User: An arginine juts from a leucine-rich helix on my target, a nuclear transport factor 2 family protein from Streptomyces. How does this 63-residue minibinder meet it?

Target: MTTHLTGDAAVAAALTHLLTEHPQLDALTWAVGETPGVLTGRQYAETGHGEIIDACADILGGHVVRSSQQHPAGGHGVAQLVTIYDEVPVEVWASYMLPEGSLTAAELRHVLTGRRLGTVADLEGGDDA

Starting binder: PSLEDFLEMAEFNLEHSKNPYELQEDLIELVKLAKAGDVKEFEKKMEEIYEKYKPEYEELRKQ

Structure prediction before any mutation:
């Protein structure tokens, strides 16, 4: 009668299977029911580069996407993977520290295209390099 | 590499590189050289970064 699982029961079963087969993934904090029908895992780290998310992609498939964000406490990176395991949607992400002065892609392009070297860009020069 | 070739690679790798900390360190230094107006060192560093990260760029982009 209950051999077919749906919703968060299916999520919980998938998590149990996942950690049985790949116990190293217990390094993530997993949640069932936080987003209905989705298995979520997360890591908040002060070091590293979200390597556990790369390990998840190697195991589960999919492509890791990284971004940087600015917060009052400084810059940080986020690595994210969205995939499927046991027909259950899986979303995992990790945050980690980035160096002070870290740039978004838009900031990098702006700085480098707005300040073509070899021309007089003596504008406000602003702050220190 | 042209500036645009460099930016295409760098922007992609900011989103996909498996070593984002080291990439950011390199880019921060490059921006510092740009702001200082150090054209020779900027061009040298830009080429160095391009060669360093282009293999990862090409591999990830094909996947």
């Amino acid at each position: 009668m209950t051999t077919h699982l749906t919703g968060d029961a299916a999520v919980a079963a998938a998590l149990t299977h996942l950690l049985t087969e790949h116990p190293q993934l217990d390094a993530l904090t997993w949640a069932v029911g936080e987003t209905p029908g989705v298995l979520t895992g997360r890591q908040y780290a002060e070091t590293g580069h979200g390597e556990i998310i790369d390990a998840c992609a190697d195991i589960l498939g999919g492509h890791v996407v990284r971004s940087s964000q600015q917060h009052p406490a400084g810059g940080h990176g986020v690595a994210q993977l969205v995939t499927i395991y046991d027909e259950v949607p899986v979303e995992v992400w990790a945050s980690y520290m980035l160096p002070e002065g870290s740039l978004t892609a838009a900031e990098l392009r702006h700085v480098l295209t707005g300040r073509r070297l070899g021309t007089v860009a003596d504008l406000e020069g602003g702050d220190d390099a | 590499p042209s500036l645009e070739d460099f930016l295409e690679m760098a922007e992609f790798n900011l989103e996909h590189s498996k070593n984002p900390y080291e990439l950011q360190e390199d880019l921060i230094e490059l921006v510092k050289l740009a702001k200082a107006g150090d054209v020779k060192e900027f061009e040298k560093k830009m080429e160095e970064i391009y060669e360093k990260y282009k293999p990862e760029y090409e591999e990830l982009r094909k996947q």

Reply: The structures and changes in binding are all computed predictions, unconfirmed by measurement. That arginine, target Arg109, forms salt bridges with Glu4 and Glu11 on binder helix 1. Binder Leu3, Leu7 and Phe42 gather around target Leu112, while helix 2 lies along the target loop around Pro99. This is our first working design.

User: What does Glu11Val + Lys18Tyr + Leu30Ile + Lys32Glu do?

Reply: It comes out far behind in the prediction. Binder Val11 still touches target Ala105 and Arg109 but has no charge to pair with the arginine, and the Glu4 bridge disappears too. Losing both plausibly outweighs a new backbone hydrogen bond from binder Tyr18 to target His49.

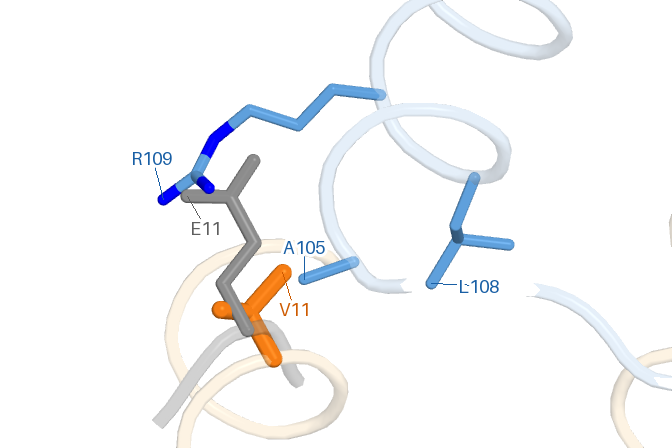
Glu11Val beside target Ala105 and Arg109, with the old side chain gray, the new one orange and target residues blue. The close-ups each come from a single predicted structure, whose polar contacts are dashed; the discussion ignores those that don't recur across predictions.

User: And Leu3Val + Glu15Met + Gln24Val + Ile28Tyr?

Reply: This variant is much less likely to bind, by the model, and has no reliable placement. Binder Gln24 originally hydrogen-bonds to the backbone of target Leu103, which valine's side chain cannot do. Tyrosine may also crowd the loop where binder Ile28 rests.

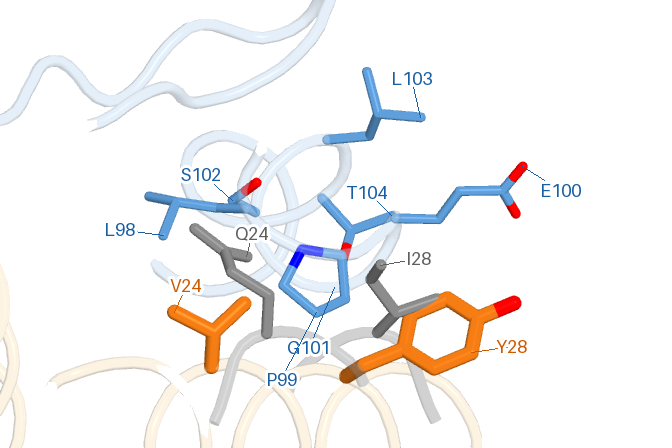
Gln24Val and Ile28Tyr along the target stretch from Leu98 to Thr104.

User: What about Leu3His + Ile28Tyr?

Reply: The prediction puts it far behind, with no dependable complex. Histidine is a more polar partner for target Leu112, and tyrosine is bulkier than the isoleucine lying against target Pro99, Gly101 and Ser102. Either could be responsible.

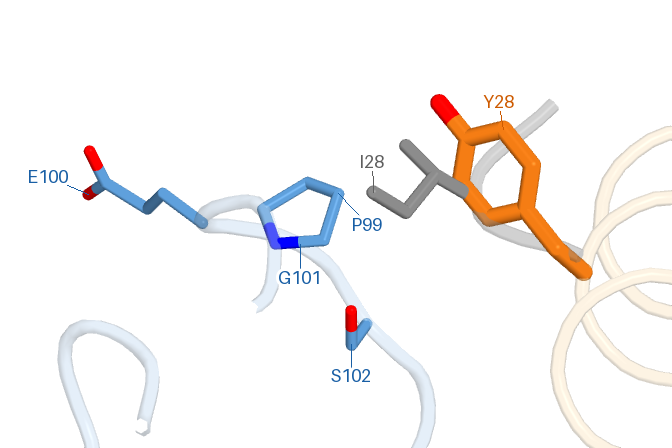
Ile28Tyr beside target Pro99, Glu100, Gly101 and Ser102.

User: How does Glu4Asp + Leu14Tyr + Ile28Val + Ala36Trp fare?

Reply: Binding is much less likely, by the model, which cannot place it with confidence. Shorter side chains at binder positions 4 and 28 might fall short of target Arg109 and the Pro99 loop, while binder Tyr14 might crowd target Ala105.

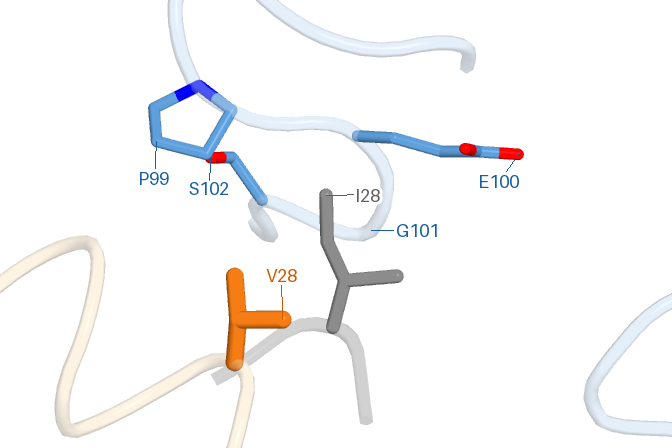
Ile28Val near target Pro99, Gly101 and Ser102.

User: And Phe6Met + Glu11Trp + Glu15Tyr + Glu25Asn?

Reply: It falls far behind in the prediction, and its position on the target is uncertain. Tryptophan removes the charge that binder Glu11 offers target Arg109 and adds bulk near target Ala105, one possible cause among several.

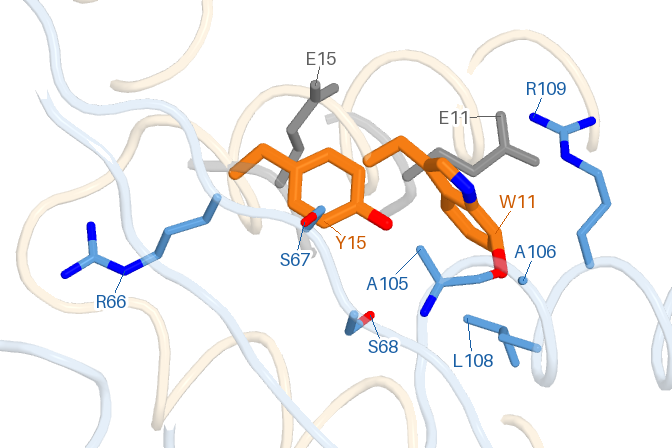
Glu15Tyr and Glu11Trp with target Arg66, Ser68, Ala105 and Arg109.

User: What happens with Leu14Ala + Glu25Met + Leu30Pro + Ala36Lys?

Reply: By the model, it is far less likely to bind, and no trustworthy arrangement emerges. Proline lacks the backbone hydrogen a helix needs, so it may disrupt binder helix 2. Alanine also removes most of the side chain that meets target Ala105.

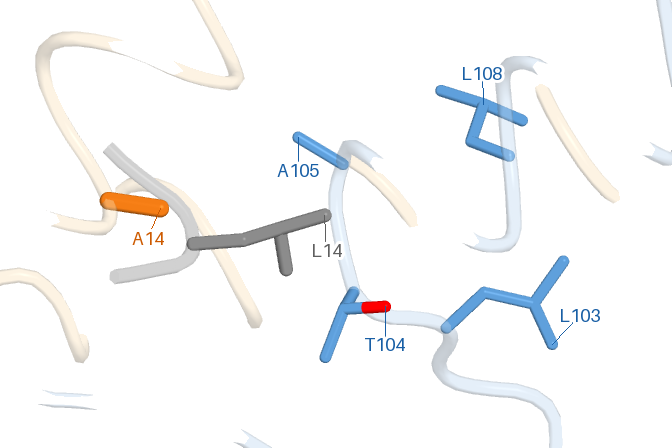
Leu14Ala near target Leu103, Thr104, Ala105 and Leu108.

User: How about Leu3Phe + Glu15Lys?

Reply: It comes out about level in the prediction, so neither mutation is kept. Binder Phe3 retains target Leu112 and also reaches Thr113 and Arg116, without evident benefit. Binder Lys15 keeps the hydrogen bond to target Arg66, presumably because a bond between backbones can survive a side-chain charge reversal.

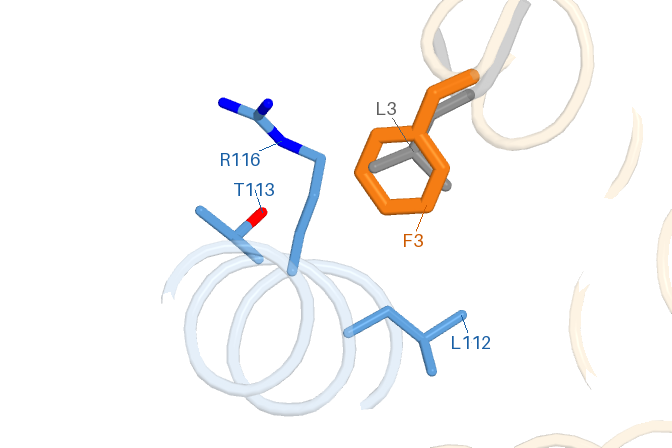
Leu3Phe beside target Leu112, Thr113 and Arg116.

User: And Phe6Arg + Glu11Asp?

Reply: This pair lands far behind in the prediction, without a credible docked structure. Aspartate keeps the charge but may be too short for target Arg109. Arginine puts a charge where binder Phe6 grazes the hydrophobic target Leu112.

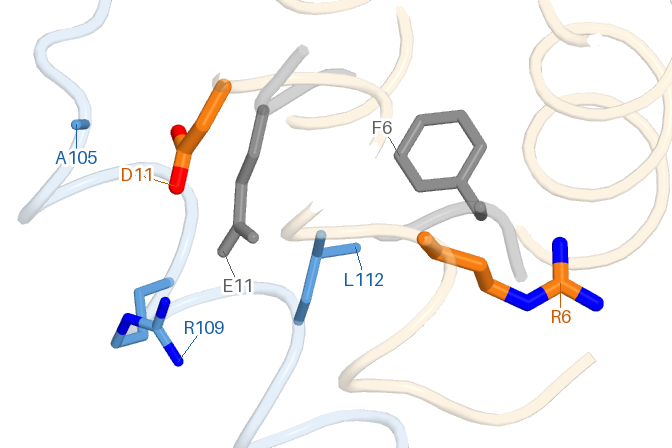
Glu11Asp and Phe6Arg with target Ala105, Arg109 and Leu112.

User: What does Leu14Ile + Lys35Asp change?

Reply: Predicted binding is about the same, and the working design stays. Binder Ile14 trades target Ala105 for Thr104 and Leu108, and binder Asp35 gains a salt bridge to target Arg115. The backbone bond to target Arg66 is lost, so gains and losses may cancel.

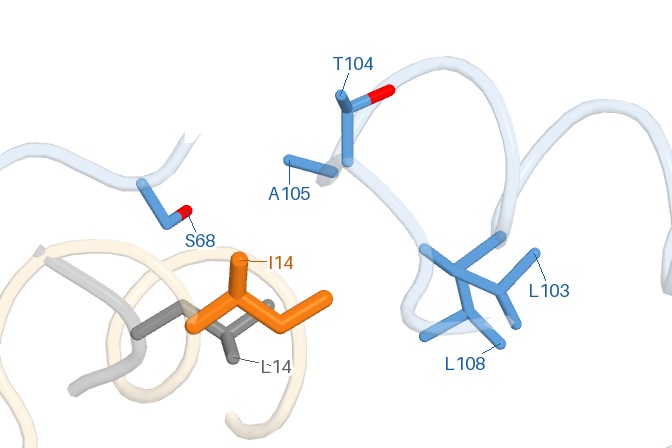
Leu14Ile among target Thr104, Ala105 and Leu108.

User: What about Asn13Leu + Pro20Ser + Glu25Lys + Ala34Lys?

Reply: It comes out far ahead in the prediction, and all four mutations enter the working design. On helix 2, Lys34 meets target Leu112 where alanine met Leu117, Lys25 keeps target Pro99, and Ser20 only skims the target where proline rested on His49 and Tyr96. Binder Leu13 makes no lasting contact.

These contacts do not explain the gain. Leucine may stabilize helix 1, or the lysines may suit an overall acidic target, but no mutation can be credited alone.

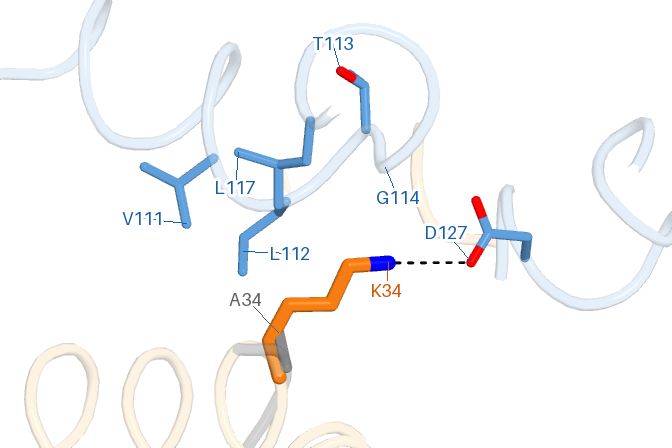
Ala34Lys near target Val111, Leu112, Leu117 and Asp127.

User: From there, what does Leu7Tyr + Glu15Gln + Ser17Asp + Ile28Gln do?

Reply: It is much less likely to bind than the new working design, by the model. Binder Tyr7 and Gln28 form hydrogen bonds to the target backbone but give up nonpolar contact with target Leu112 and Pro99, respectively. The binder shifts, and its Glu11 loses the bridge to target Arg109. The added hydrogen bonds appear to be poor compensation.

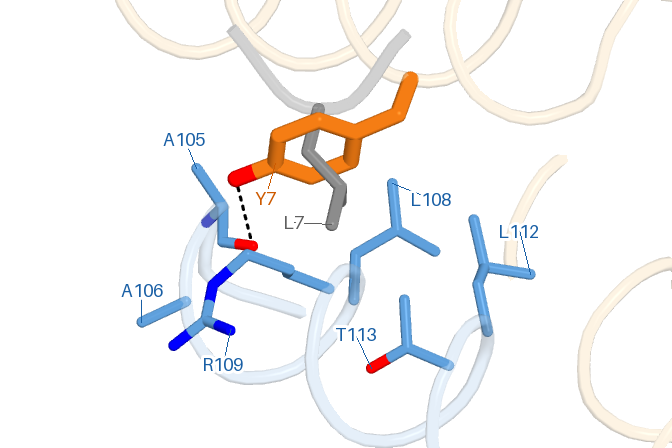
Leu7Tyr beside target Ala105, Leu108, Arg109 and Leu112.

User: And Leu3Lys + Tyr21Gln?

Reply: The prediction leaves it far behind. Binder Lys3 hydrogen-bonds to the backbone of target Leu112 instead of nestling against Leu112 and Thr113. Binder Gln21 bonds to the backbones of target Gly48 and Met97 but loses Leu98. Again, polar bonds seem not to replace hydrophobic cover.

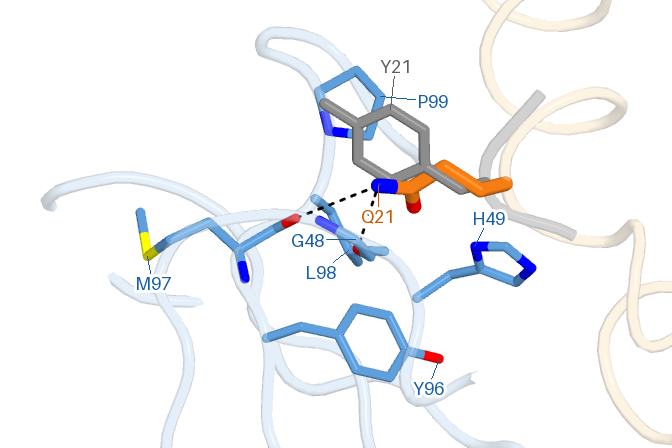
Tyr21Gln with target Gly48, His49, Met97, Leu98 and Pro99.

User: How does Glu4Tyr + Tyr21Ser + Lys25Met + Lys34Tyr fare?

Reply: The model makes binding far less likely. Binder Tyr4 cannot form the salt bridge to target Arg109, and the small Ser21 keeps target His49 but loses Leu98 and Pro99. The binder shifts and loses its backbone bond to target Arg66. Together these probably outweigh binder Tyr34 reaching target Val111.

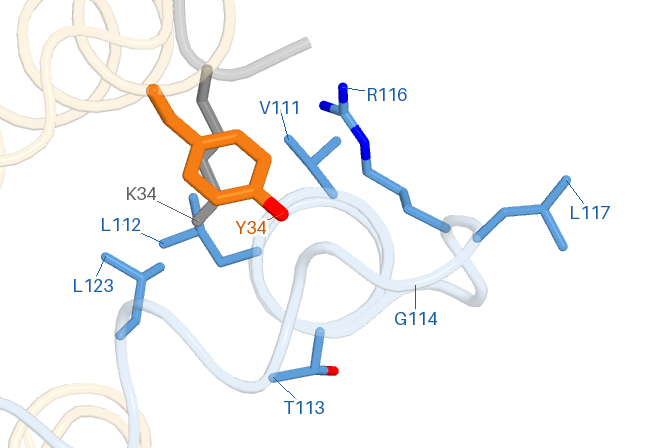
Lys34Tyr near target Val111, Leu112, Arg116 and Leu117.

User: What about Phe6Trp + Lys34Glu?

Reply: It roughly ties in the prediction and is not carried forward. Binder Trp6 keeps an aromatic ring against target Leu112. Binder Glu34 leaves that leucine and just brushes target Arg116, while binder Val31 loses target Val111. This suggests that a positive charge at position 34 is not essential.

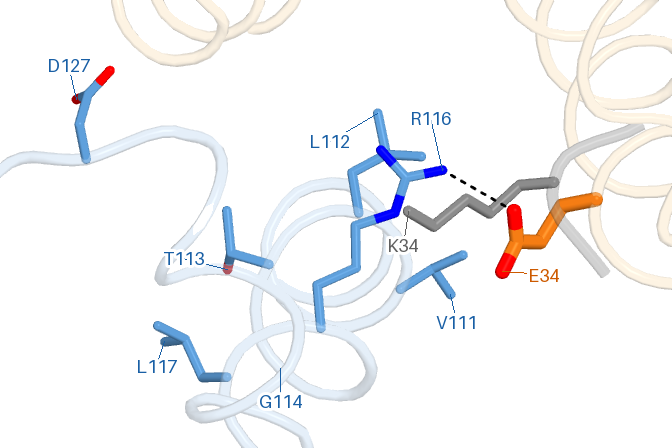
Lys34Glu near target Val111, Leu112, Arg116 and Asp127.

User: And Ser2Thr + Leu7Tyr + Glu15Leu + Leu27Trp?

Reply: That variant comes out far behind in the prediction. Binder Tyr7 keeps target Arg109 but loses Leu108 and Leu112, suggesting that leucine fits this patch better. Binder Trp27 still meets target Leu108, though its bulk may contribute. Binder Leu15 retains the backbone bond, and Thr2 stays off the interface.

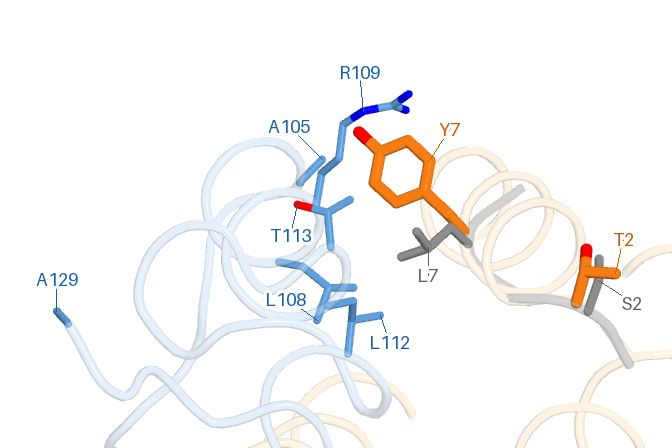
Leu7Tyr and Ser2Thr with target Leu108, Arg109 and Leu112.

User: What happens with Glu15Arg + Gln24His?

Reply: It is more likely to bind, by the model, and becomes the working design. Binder Arg15 keeps glutamate's contact with target Val65 and its backbone bond to Arg66. Binder His24 gives up the hydrogen bond to target Leu103 but lies against Leu98 and Pro99 as well as Ser102. The ring may cover this loop better, though its effect cannot be separated from the charge change at position 15.

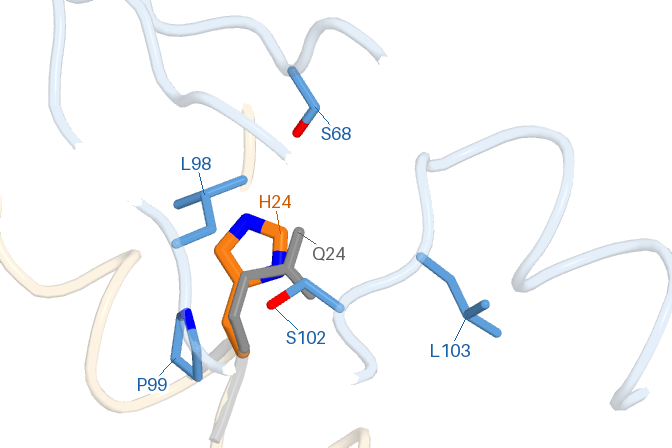
Gln24His beside target Leu98, Pro99, Ser102 and Leu103.

User: How about Phe6Asn + Phe42Ser?

Reply: It drops far behind that working design in the prediction. Binder Phe42, on helix 3, sits against target Leu112, and Phe6 lightly touches it; neither small polar replacement holds a contact. Binder Leu7 also loses target Leu108, and Leu14 loses target Ala105. The rings may both cover the target and brace the binder's core.

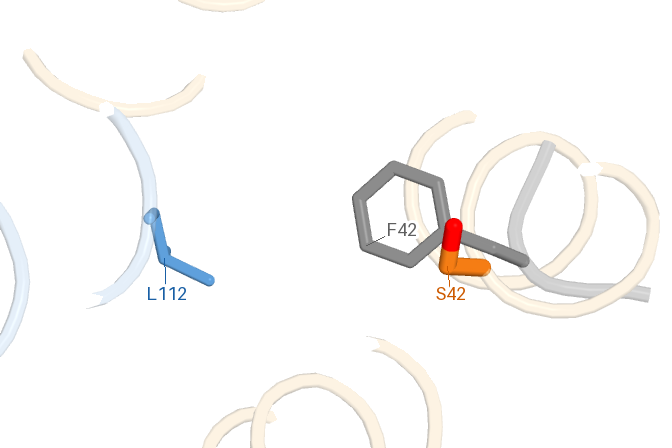
Phe42Ser beside target Leu112.

User: Which design is best overall, and what does this target want?

Reply: The best carries Asn13Leu + Glu15Arg + Pro20Ser + Gln24His + Glu25Lys + Ala34Lys. It comes out far ahead of the start in the prediction, with a confidently modelled interface.

Final binder: PSLEDFLEMAEFLLRHSKNSYELHKDLIELVKLKKAGDVKEFEKKMEEIYEKYKPEYEELRKQ

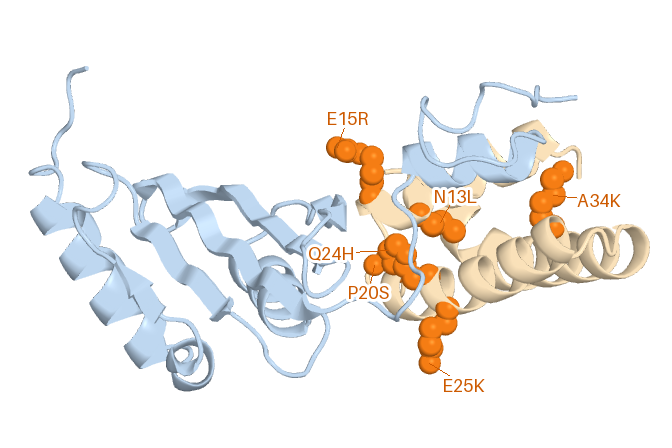
The whole final complex, with the target pale blue, the binder pale orange and side chains that differ from the start as orange spheres.

The predictions favor hydrophobic cover for target Leu108, Val111 and Leu112, supplied by binder Leu3, Leu7, Leu27, Val31 and Phe42, with glutamates at positions 4 and 11 pairing with target Arg109. Along the target's Pro99 loop, they favor rings at binder positions 21 and 24 and isoleucine at 28. Binder position 14 suits leucine or isoleucine and position 6 an aromatic ring, while 15 and 34 accept either charge.

They disfavor shortening or replacing those glutamates, tyrosine at 7 or 28, proline in the middle of helix 2, and trading hydrophobic contact for polar side chains. Because every variant combines mutations, each preference remains an inference.